A tyrosine sits in a loop just past a helix rich in hydrophobic side chains, with a glutamate next to it. It marks the site on our target, a DUF4911 domain-containing protein from Halanaerobiaceae, and the binder is an antibody Fv.

Target sequence: MPDTREVMIKVPRKEIVFIDMLFKAYEGLAMVTVDKKEEGLIILDVTEGTKDDVLGILKNLQEKIPLQIIK

Starting design: VH: EVQLVESGGGVVQPGGSLRLSCAVSGFTISSYAMHWVRQAPGKGLDWVSLIRGKSGNTYYADSVKGRFTISRDSSKNSLYLQMNSLRTEDTALYYCAKSSMYYGGGKLKIKAIWGQGTMVTVSS VL: DIQMTQSPSSLSASVGDRVTITCRASQSIYYALNWYQQKPGKAPKLLIYVADNLQSGVPSRFSGSGSGTDFTLTISSLQPEDFATYYCQQFLSDTFTFGPGTKVDIK

Predicted structure:
């Protein structure tokens, strides 16, 4: 198994579905989990090989969406 | 050097069956969502089915549910569409397709790959 | 299912014209929309992804806009190679529905 790391983001409620479905529609970069307890919290499980791509994509999406990268 | 090559099309009577294949090279099919899309002569694009890469979950257009089955064989790196109880309205060119997302040149990018299609004709 | 409509269903235009094609979803799909171009006898070609991102190798005369339910593809100055059928496609749901297409013909 490759190493798995978490990238955590917070988005407005209305953007949760879009983020979830973007990464599911175009598989291979991250597994997406929407946190039940904290509104707008999304956990992206990445590998060492995909982490930089995922962070780059998230930074690119920040141009459209008020998205916070937490860790 | 990614290629998708469809095969298995042909002429069949209503009520018949065909199995389409899509041979994949240049990537591992179980890592990506794979689709079948069809187009009747002179008509628009009609999404048919998908299989998710990791989960293997399958989804179908209402017009084909219960009659068509999407599957894959990872050892042969191939995608399949089993078509049963064929109807004249299933006549179409059938494409297999894959899209993936990556980051390049400072931007989110999509790589979209389609095969050339295989023709299915359902006629009496 | 998310239903997709396109307007117009066909149009005739001259080289140099500005062409606008619209796509409407039956419910909000946010930015989850792609545009494809298809010429006779060819597989569809991705033009615009995630509402407004231009695919590599696509001329800058093509642009996309919109979010939610209403989306627009614009060709700022139509060229001879742009006569084709254009499809929108949603990817928000597990059923990747296409619009019915807009045929752009020579006037």
């Amino acid at each position: 198994m490759p190493d798995t790391r978490e990238v955590m983001i917070k988005v407005p409620r209305k953007e949760i579905v879009f983020i979830d479905m973007l990464f599911k529609a175009y598989e291979g970069l991250a597994m997406v989990t929407v946190d039940k307890k904290e509104e707008g919290l999304i956990i992206l499980d990445v590998t060492e090989g995909t982490k930089d791509d995922v962070l780059g994509i998230l930074k690119n999406l920040q141009e459209k969406i008020p998205l916070q990268i937490i860790k | 050097e990614v290629q998708l090559v469809e095969s298995g099309g042909g002429v069949v009577q209503p009520g018949g069956s065909l199995r389409l294949s899509c041979a994949v090279s240049g990537f591992t099919i179980s890592s990506y969502a794979m689709h079948w899309v069809r187009q009747a002569p002179g008509k628009g694009l009609d999404w048919v089915s998908l299989i998710r890469g990791k989960s293997g979950n399958t989804y179908y257009a209402d017009s084909v549910k219960g009659r068509f089955t999407i599957s894959r064989d990872s050892s042969k790196n191939s995608l399949y569409l089993q078509m049963n109880s064929l109807r004249t309205e299933d006549t179409a060119l059938y494409y297999c397709a894959k899209s993936s997302m990556y980051y390049g040149g400072g931007k989110l990018k999509i790589k979209a790959i389609w095969g050339q299609g295989t023709m299915v004709t359902v006629s009496s | 299912d998310i239903q997709m409509t396109q307007s117009p269903s066909s149009l005739s235009a001259s080289v140099g014209d500005r062409v606008t094609i619209t796509c409407r979803a039956s419910q909000s799909i946010y930015y989850a929309l792609n545009w494809y171009q298809q010429k006779p006898g060819k597989a569809p070609k991705l033009l615009i992804y995630v509402a407004d991102n231009l695919q590599s190798g696509v001329p800058s005369r093509f642009s996309g806009s919109g979010s939610g339910t209403d989306f627009t593809l614009t060709i700022s100055s139509l060229q001879p190679e742009d006569f084709a059928t254009y499809y929108c496609q949603q990817f928000l749901s597990d059923t990747f529905t296409f619009g019915p297409g807009t045929k752009v013909d020579i006037k």

All structures and outcomes here are computed predictions, untested by experiment. Numbering runs sequentially along each chain rather than following an antibody scheme.

That tyrosine, target Y26, meets both antibody chains. The light chain also covers target F18, while the heavy chain reaches target E27 and I57. Each design is made from the incumbent, the best so far, and compared with it.

## Design 1

Does heavy-chain Y102F with light-chain Y31H improve affinity? No, predicted affinity drops. The histidine keeps the tyrosine's contact with target F18 and adds a hydrogen bond to E15, but no longer lies against K64. Heavy-chain position 102 only grazes the target either way, so the smaller light-chain ring may be the costlier substitution.

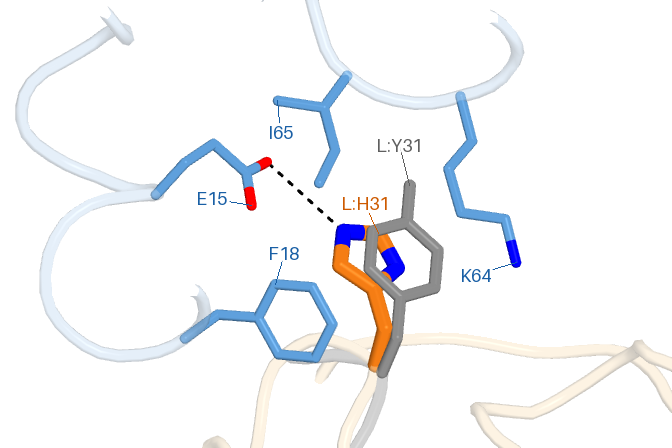
Light-chain Y31H beside target E15, F18, K64 and I65, with the old side chain gray, the new one orange and the target's residues blue. The close-ups each come from a single predicted structure, whose polar contacts are dashed; a bond that most other predictions lack is treated as absent in the text.

## Design 2

Would heavy-chain M101I with light-chain Y31H hurt the binder's grip? Yes, it is expected to weaken binding. The flexible methionine in CDR-H3 nestles among target L22, F23, Y26, L29 and I57. Isoleucine, shorter and branched, misses F23. The histidine again trades target K64 for E15, and a new backbone hydrogen bond from light-chain V50 to target K64 apparently cannot compensate.

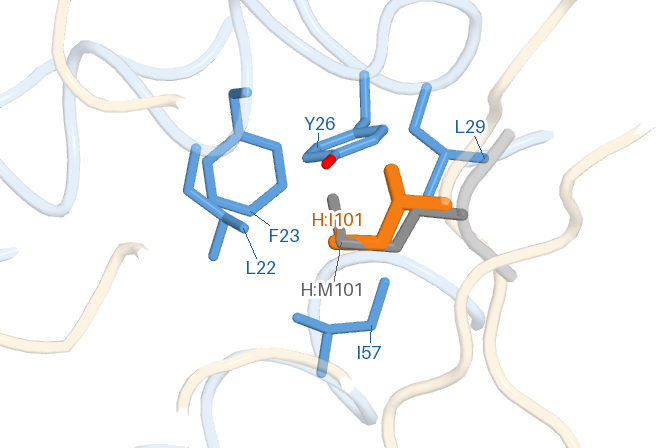
Heavy-chain M101I among target L22, F23, Y26, L29 and I57.

## Design 3

Does heavy-chain M101I/Y102F reduce affinity? Yes, computed affinity falls sharply. This time the isoleucine loses both target L22 and F23, while the phenylalanine stays peripheral. Heavy-chain Y103 also leaves target I57, and heavy-chain L108 releases target N60 and L61, suggesting that much of CDR-H3 loosens.

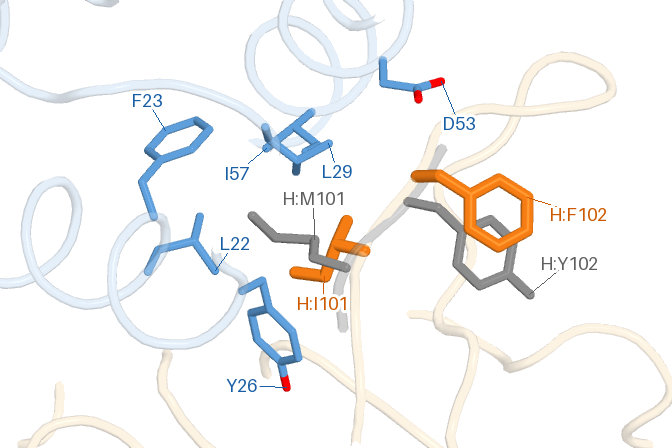
Heavy-chain M101I/Y102F with target L22, F23, Y26, L29, D53 and I57.

## Design 4

Is the binder improved by heavy-chain R52Y with light-chain F91L? It appears not; predicted binding is much worse. The arginine hydrogen-bonds to the backbone of target K24, and the phenylalanine covers target L22, A25 and Y26. The variant cannot be placed reliably, so what becomes of those contacts is unknown.

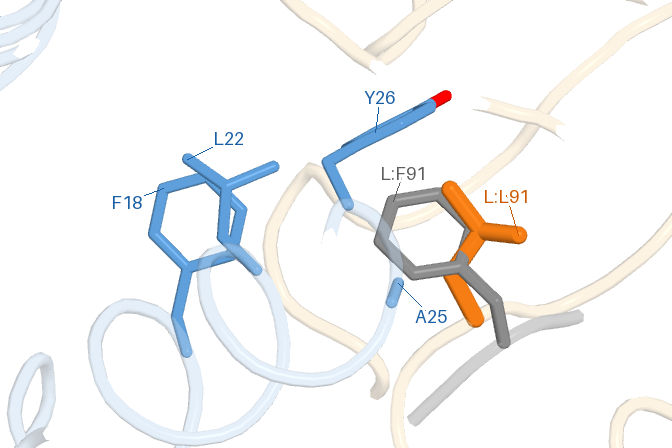
Light-chain F91L near target F18, L22, A25 and Y26.

## Design 5

Can you tell whether heavy-chain Y32F/R52N improves affinity? It does not; modelled affinity drops. Either ring at position 32 merely brushes target E27. The short asparagine bonds to E27 in place of the arginine's partner, the target K24 backbone. Heavy-chain A33 meanwhile loses its backbone bond to E27, and heavy-chain K54 leaves target M31, so the exchange seems a net loss.

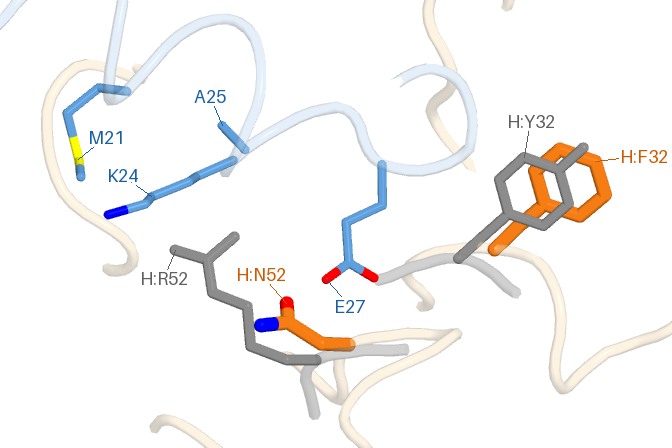
Heavy-chain Y32F/R52N beside target M21, K24, A25 and E27.

## Design 6

Would light-chain N34K/F96I loosen the binder's hold? Yes, it is predicted to weaken binding severely. The asparagine hydrogen-bonds to target Y26, and the phenylalanine rests on target A25. A long, charged lysine may fit poorly beside Y26, though no dependable pose emerges to confirm this.

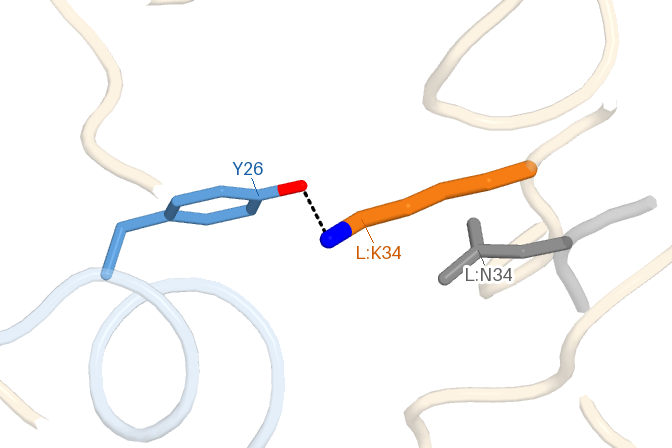
Light-chain N34K next to target Y26.

## Design 7

Does heavy-chain S31N/M101W reduce affinity? Yes, predicted affinity decreases greatly. The serine only skims target E27 and G28, whereas the methionine occupies the hydrophobic pocket beside target Y26. Tryptophan is plausibly too bulky and rigid there, but the variant's placement is too uncertain to tell.

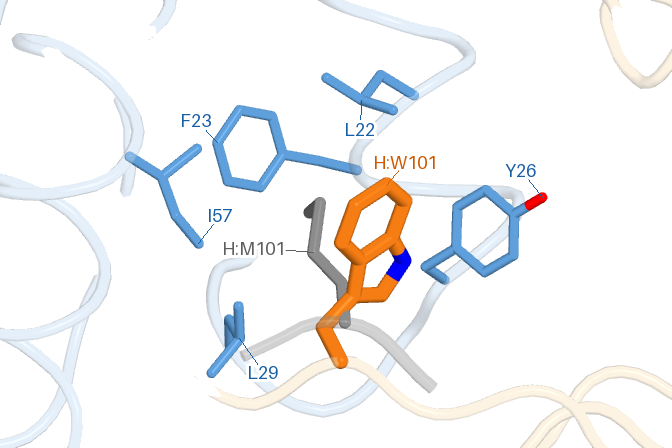
Heavy-chain M101W, laid onto the earlier design's pose, with target L22, F23, Y26, L29 and I57.

## Design 8

Is the binder improved by light-chain F91L/L92T? It appears not; computed binding worsens markedly. The new leucine keeps target Y26 but gives up L22 and A25, and the threonine keeps M21 but gives up V17. Heavy-chain L108 also loses target L61. Smaller side chains seem to leave the hydrophobic helix poorly covered.

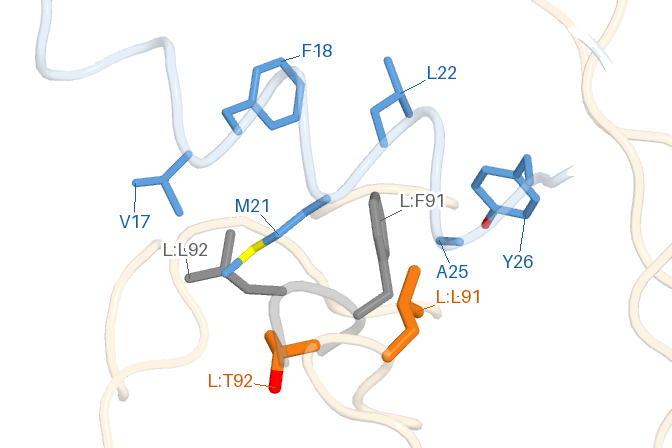
Light-chain F91L/L92T against target V17, F18, M21, L22, A25 and Y26.

## Design 9

Could you say whether heavy-chain L108F with light-chain D94N improves affinity? Yes, predicted affinity improves. Like the leucine, the phenylalanine touches target I57 and makes a backbone hydrogen bond to N60, but its broad ring lies against N60 instead of L61. Heavy-chain K54 gains a backbone bond to target E27. Light-chain position 94 hardly reaches target M21 before or after, though removing its charge could matter. Both substitutions pass into the new incumbent.

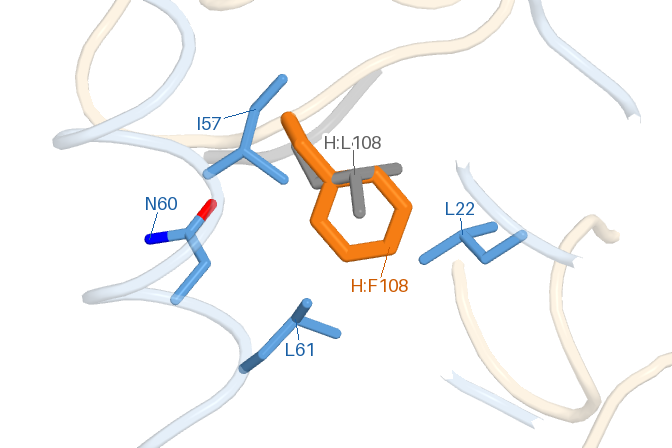
Heavy-chain L108F with target L22, I57, N60 and L61.

## Design 10

Would light-chain Y30K/D52G hurt the grip? Yes, modelled binding weakens. The lysine keeps target F18 and forms a salt bridge with E15, but loses the tyrosine's contact with V17. Glycine erases the salt bridge to target K64. Packing elsewhere grows at target F18 but thins at M21, A25 and L29, so the new charge pair probably repays too little.

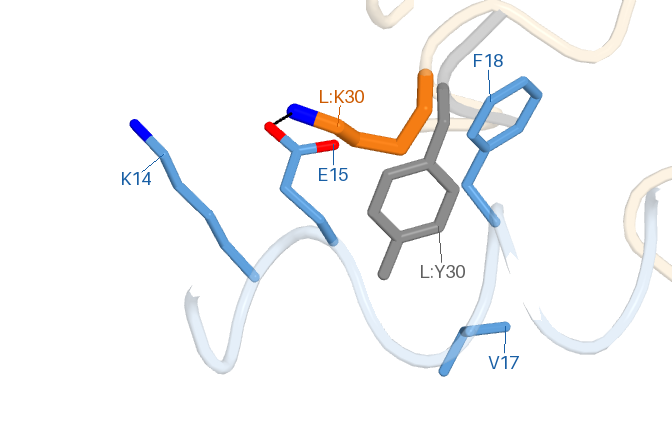
Light-chain Y30K near target K14, E15, V17 and F18.

## Design 11

Does heavy-chain F108Y with light-chain V50Q lower affinity? Yes, expected affinity falls steeply. In the incumbent, the phenylalanine meets target I57 and N60, and the valine meets target F18. Both substitutions bring polar groups to largely hydrophobic contacts, a possible explanation that lacks a trustworthy pose to support it.

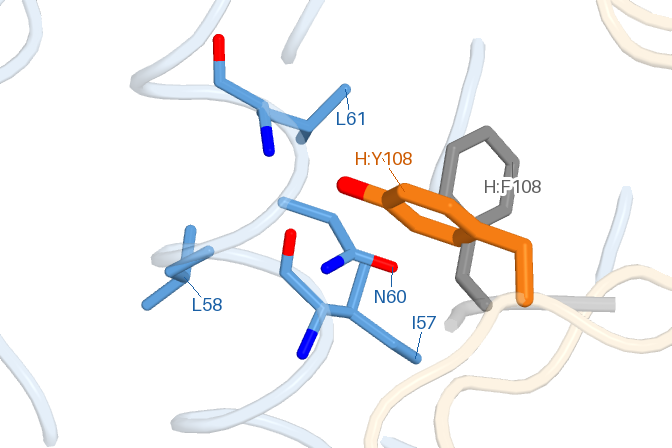
Heavy-chain F108Y, laid onto the earlier design's pose, with target I57, L58, N60 and L61.

## Design 12

Is the binder better with heavy-chain M101I/K107S? It appears not; predicted binding is far poorer. Of the methionine's pocket, isoleucine retains only target L29, suggesting that the loop is displaced. Serine loses the lysine's faint touch on target N60, and heavy-chain K54 loses its backbone bond to target E27.

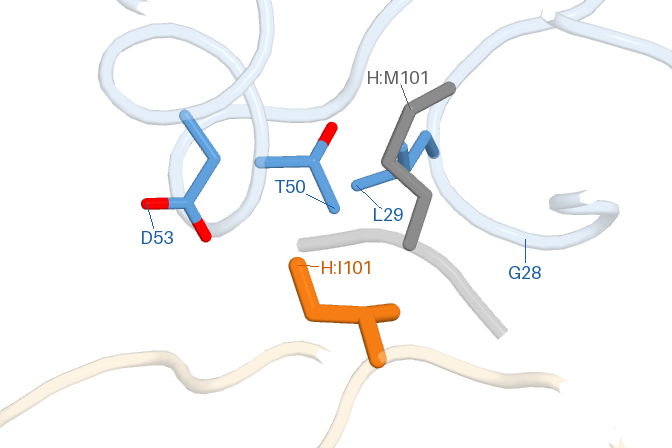
Heavy-chain M101I, with the old binder laid onto the new pose, near target G28, L29, T50 and D53.

## Design 13

Does heavy-chain M101F/Y103F improve affinity? No, computed affinity drops a long way. The ring at 101 keeps most of the methionine's partners but misses target F23, hinting that shape matters as well as hydrophobicity. Without its hydroxyl, the ring at 103 holds target D53 and G56 but loses I57. The bond from heavy-chain K54 to target E27 also disappears.

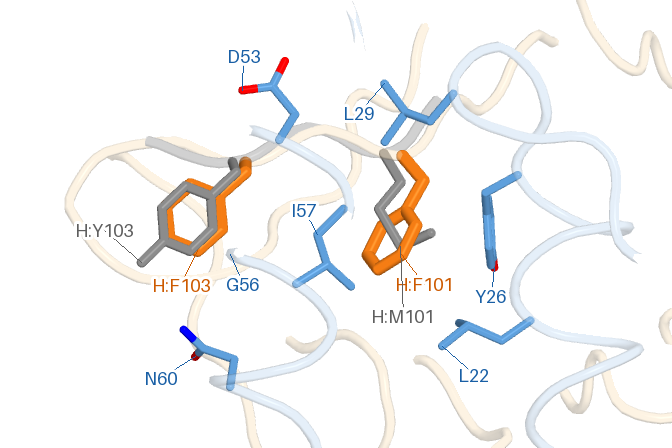
Heavy-chain M101F/Y103F among target L22, Y26, L29, D53, G56, I57 and N60.

## Design 14

Would heavy-chain R52K with light-chain A32L hurt the grip? No, it is predicted to improve it. Where alanine touches only target F18, leucine also reaches M21 and L22, plausibly filling spare room along the helix. Lysine preserves the positive charge and the bond to the target K24 backbone, while its packing moves from K24 to E27. Although light-chain L92 leaves target V17 and light-chain F96 leaves target A25, this design becomes the incumbent.

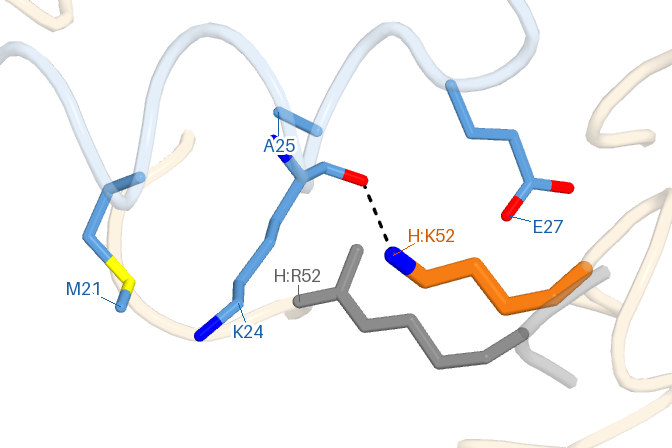
Heavy-chain R52K beside target M21, K24, A25 and E27.

## Design 15

Does heavy-chain Y103H with light-chain L92P reduce affinity? Yes, modelled affinity decreases sharply. Histidine retains target D53, G56 and I57, so its contacts do not explain the fall. Proline all but loses the leucine's hold on target M21, and neighbouring light-chain F91 leaves target L22, perhaps because proline constrains the CDR-L3 backbone.

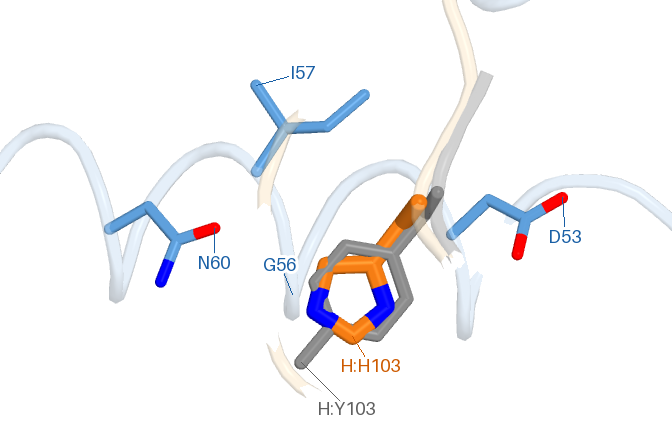
Heavy-chain Y103H against target D53, G56, I57 and N60.

## Design 16

Is the current incumbent improved by heavy-chain M101I with light-chain Y31H? It appears not; predicted binding worsens greatly. Isoleucine again misses target F23. The light-chain tyrosine now spans target F18, K64 and I65, of which histidine keeps only F18. Heavy-chain K107 settles against target N60 and light-chain N53 hydrogen-bonds to target K64, seemingly without making up the loss.

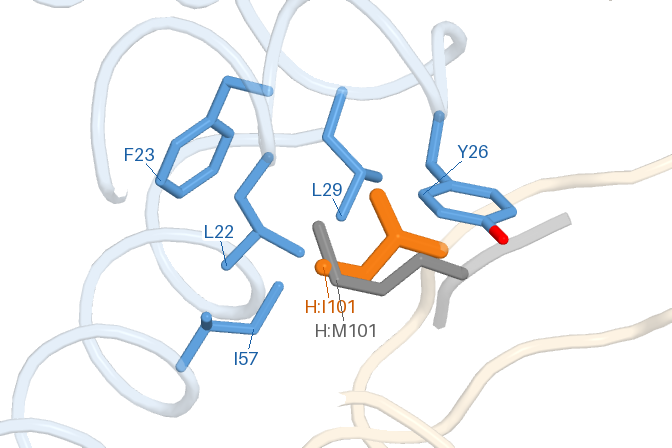
Heavy-chain M101I with target L22, F23, Y26, L29 and I57.

## What the target wants

The best design combines heavy-chain R52K/L108F with light-chain A32L/D94N. It is predicted to bind far better than the start, with moderate confidence in its modelled interface.

Final design: VH: EVQLVESGGGVVQPGGSLRLSCAVSGFTISSYAMHWVRQAPGKGLDWVSLIKGKSGNTYYADSVKGRFTISRDSSKNSLYLQMNSLRTEDTALYYCAKSSMYYGGGKFKIKAIWGQGTMVTVSS VL: DIQMTQSPSSLSASVGDRVTITCRASQSIYYLLNWYQQKPGKAPKLLIYVADNLQSGVPSRFSGSGSGTDFTLTISSLQPEDFATYYCQQFLSNTFTFGPGTKVDIK

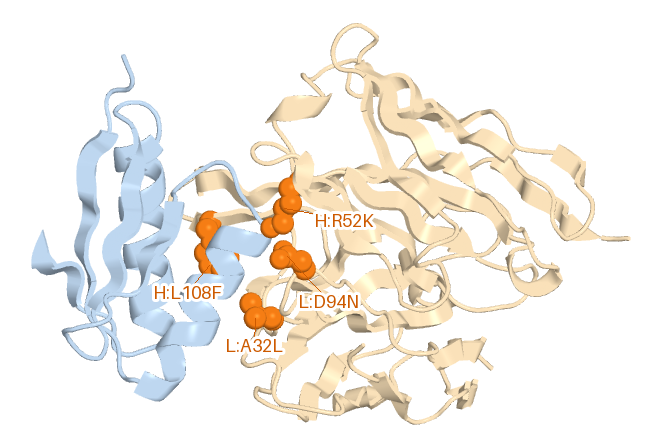
The whole final complex, with the target pale blue, the binder pale orange and the side chains that differ from the start as orange spheres.

Because the substitutions come in pairs, preferences at single positions remain inferences. Around target Y26, the predictions favor flexible heavy-chain M101, aromatic light-chain F91 and a neutral hydrogen-bond partner in light-chain N34. Every design that replaces the methionine fares worse, and no replacement is seen to reach target F23.

Along target F18, M21 and L22, they favor generous hydrophobic cover from light-chain Y30, Y31, L32, V50 and L92. Target I57 and its neighbours suit the rings of heavy-chain Y103 and F108. Polar anchors complete the site: heavy-chain K52 reaches the target K24 backbone, the CDR-H2 backbone bonds to target E27, and light-chain D52 pairs with target K64.

The predictions argue against shrinking these hydrophobic side chains or making them more polar, placing proline at light-chain 92, and giving up established packing for a new hydrogen bond or salt bridge.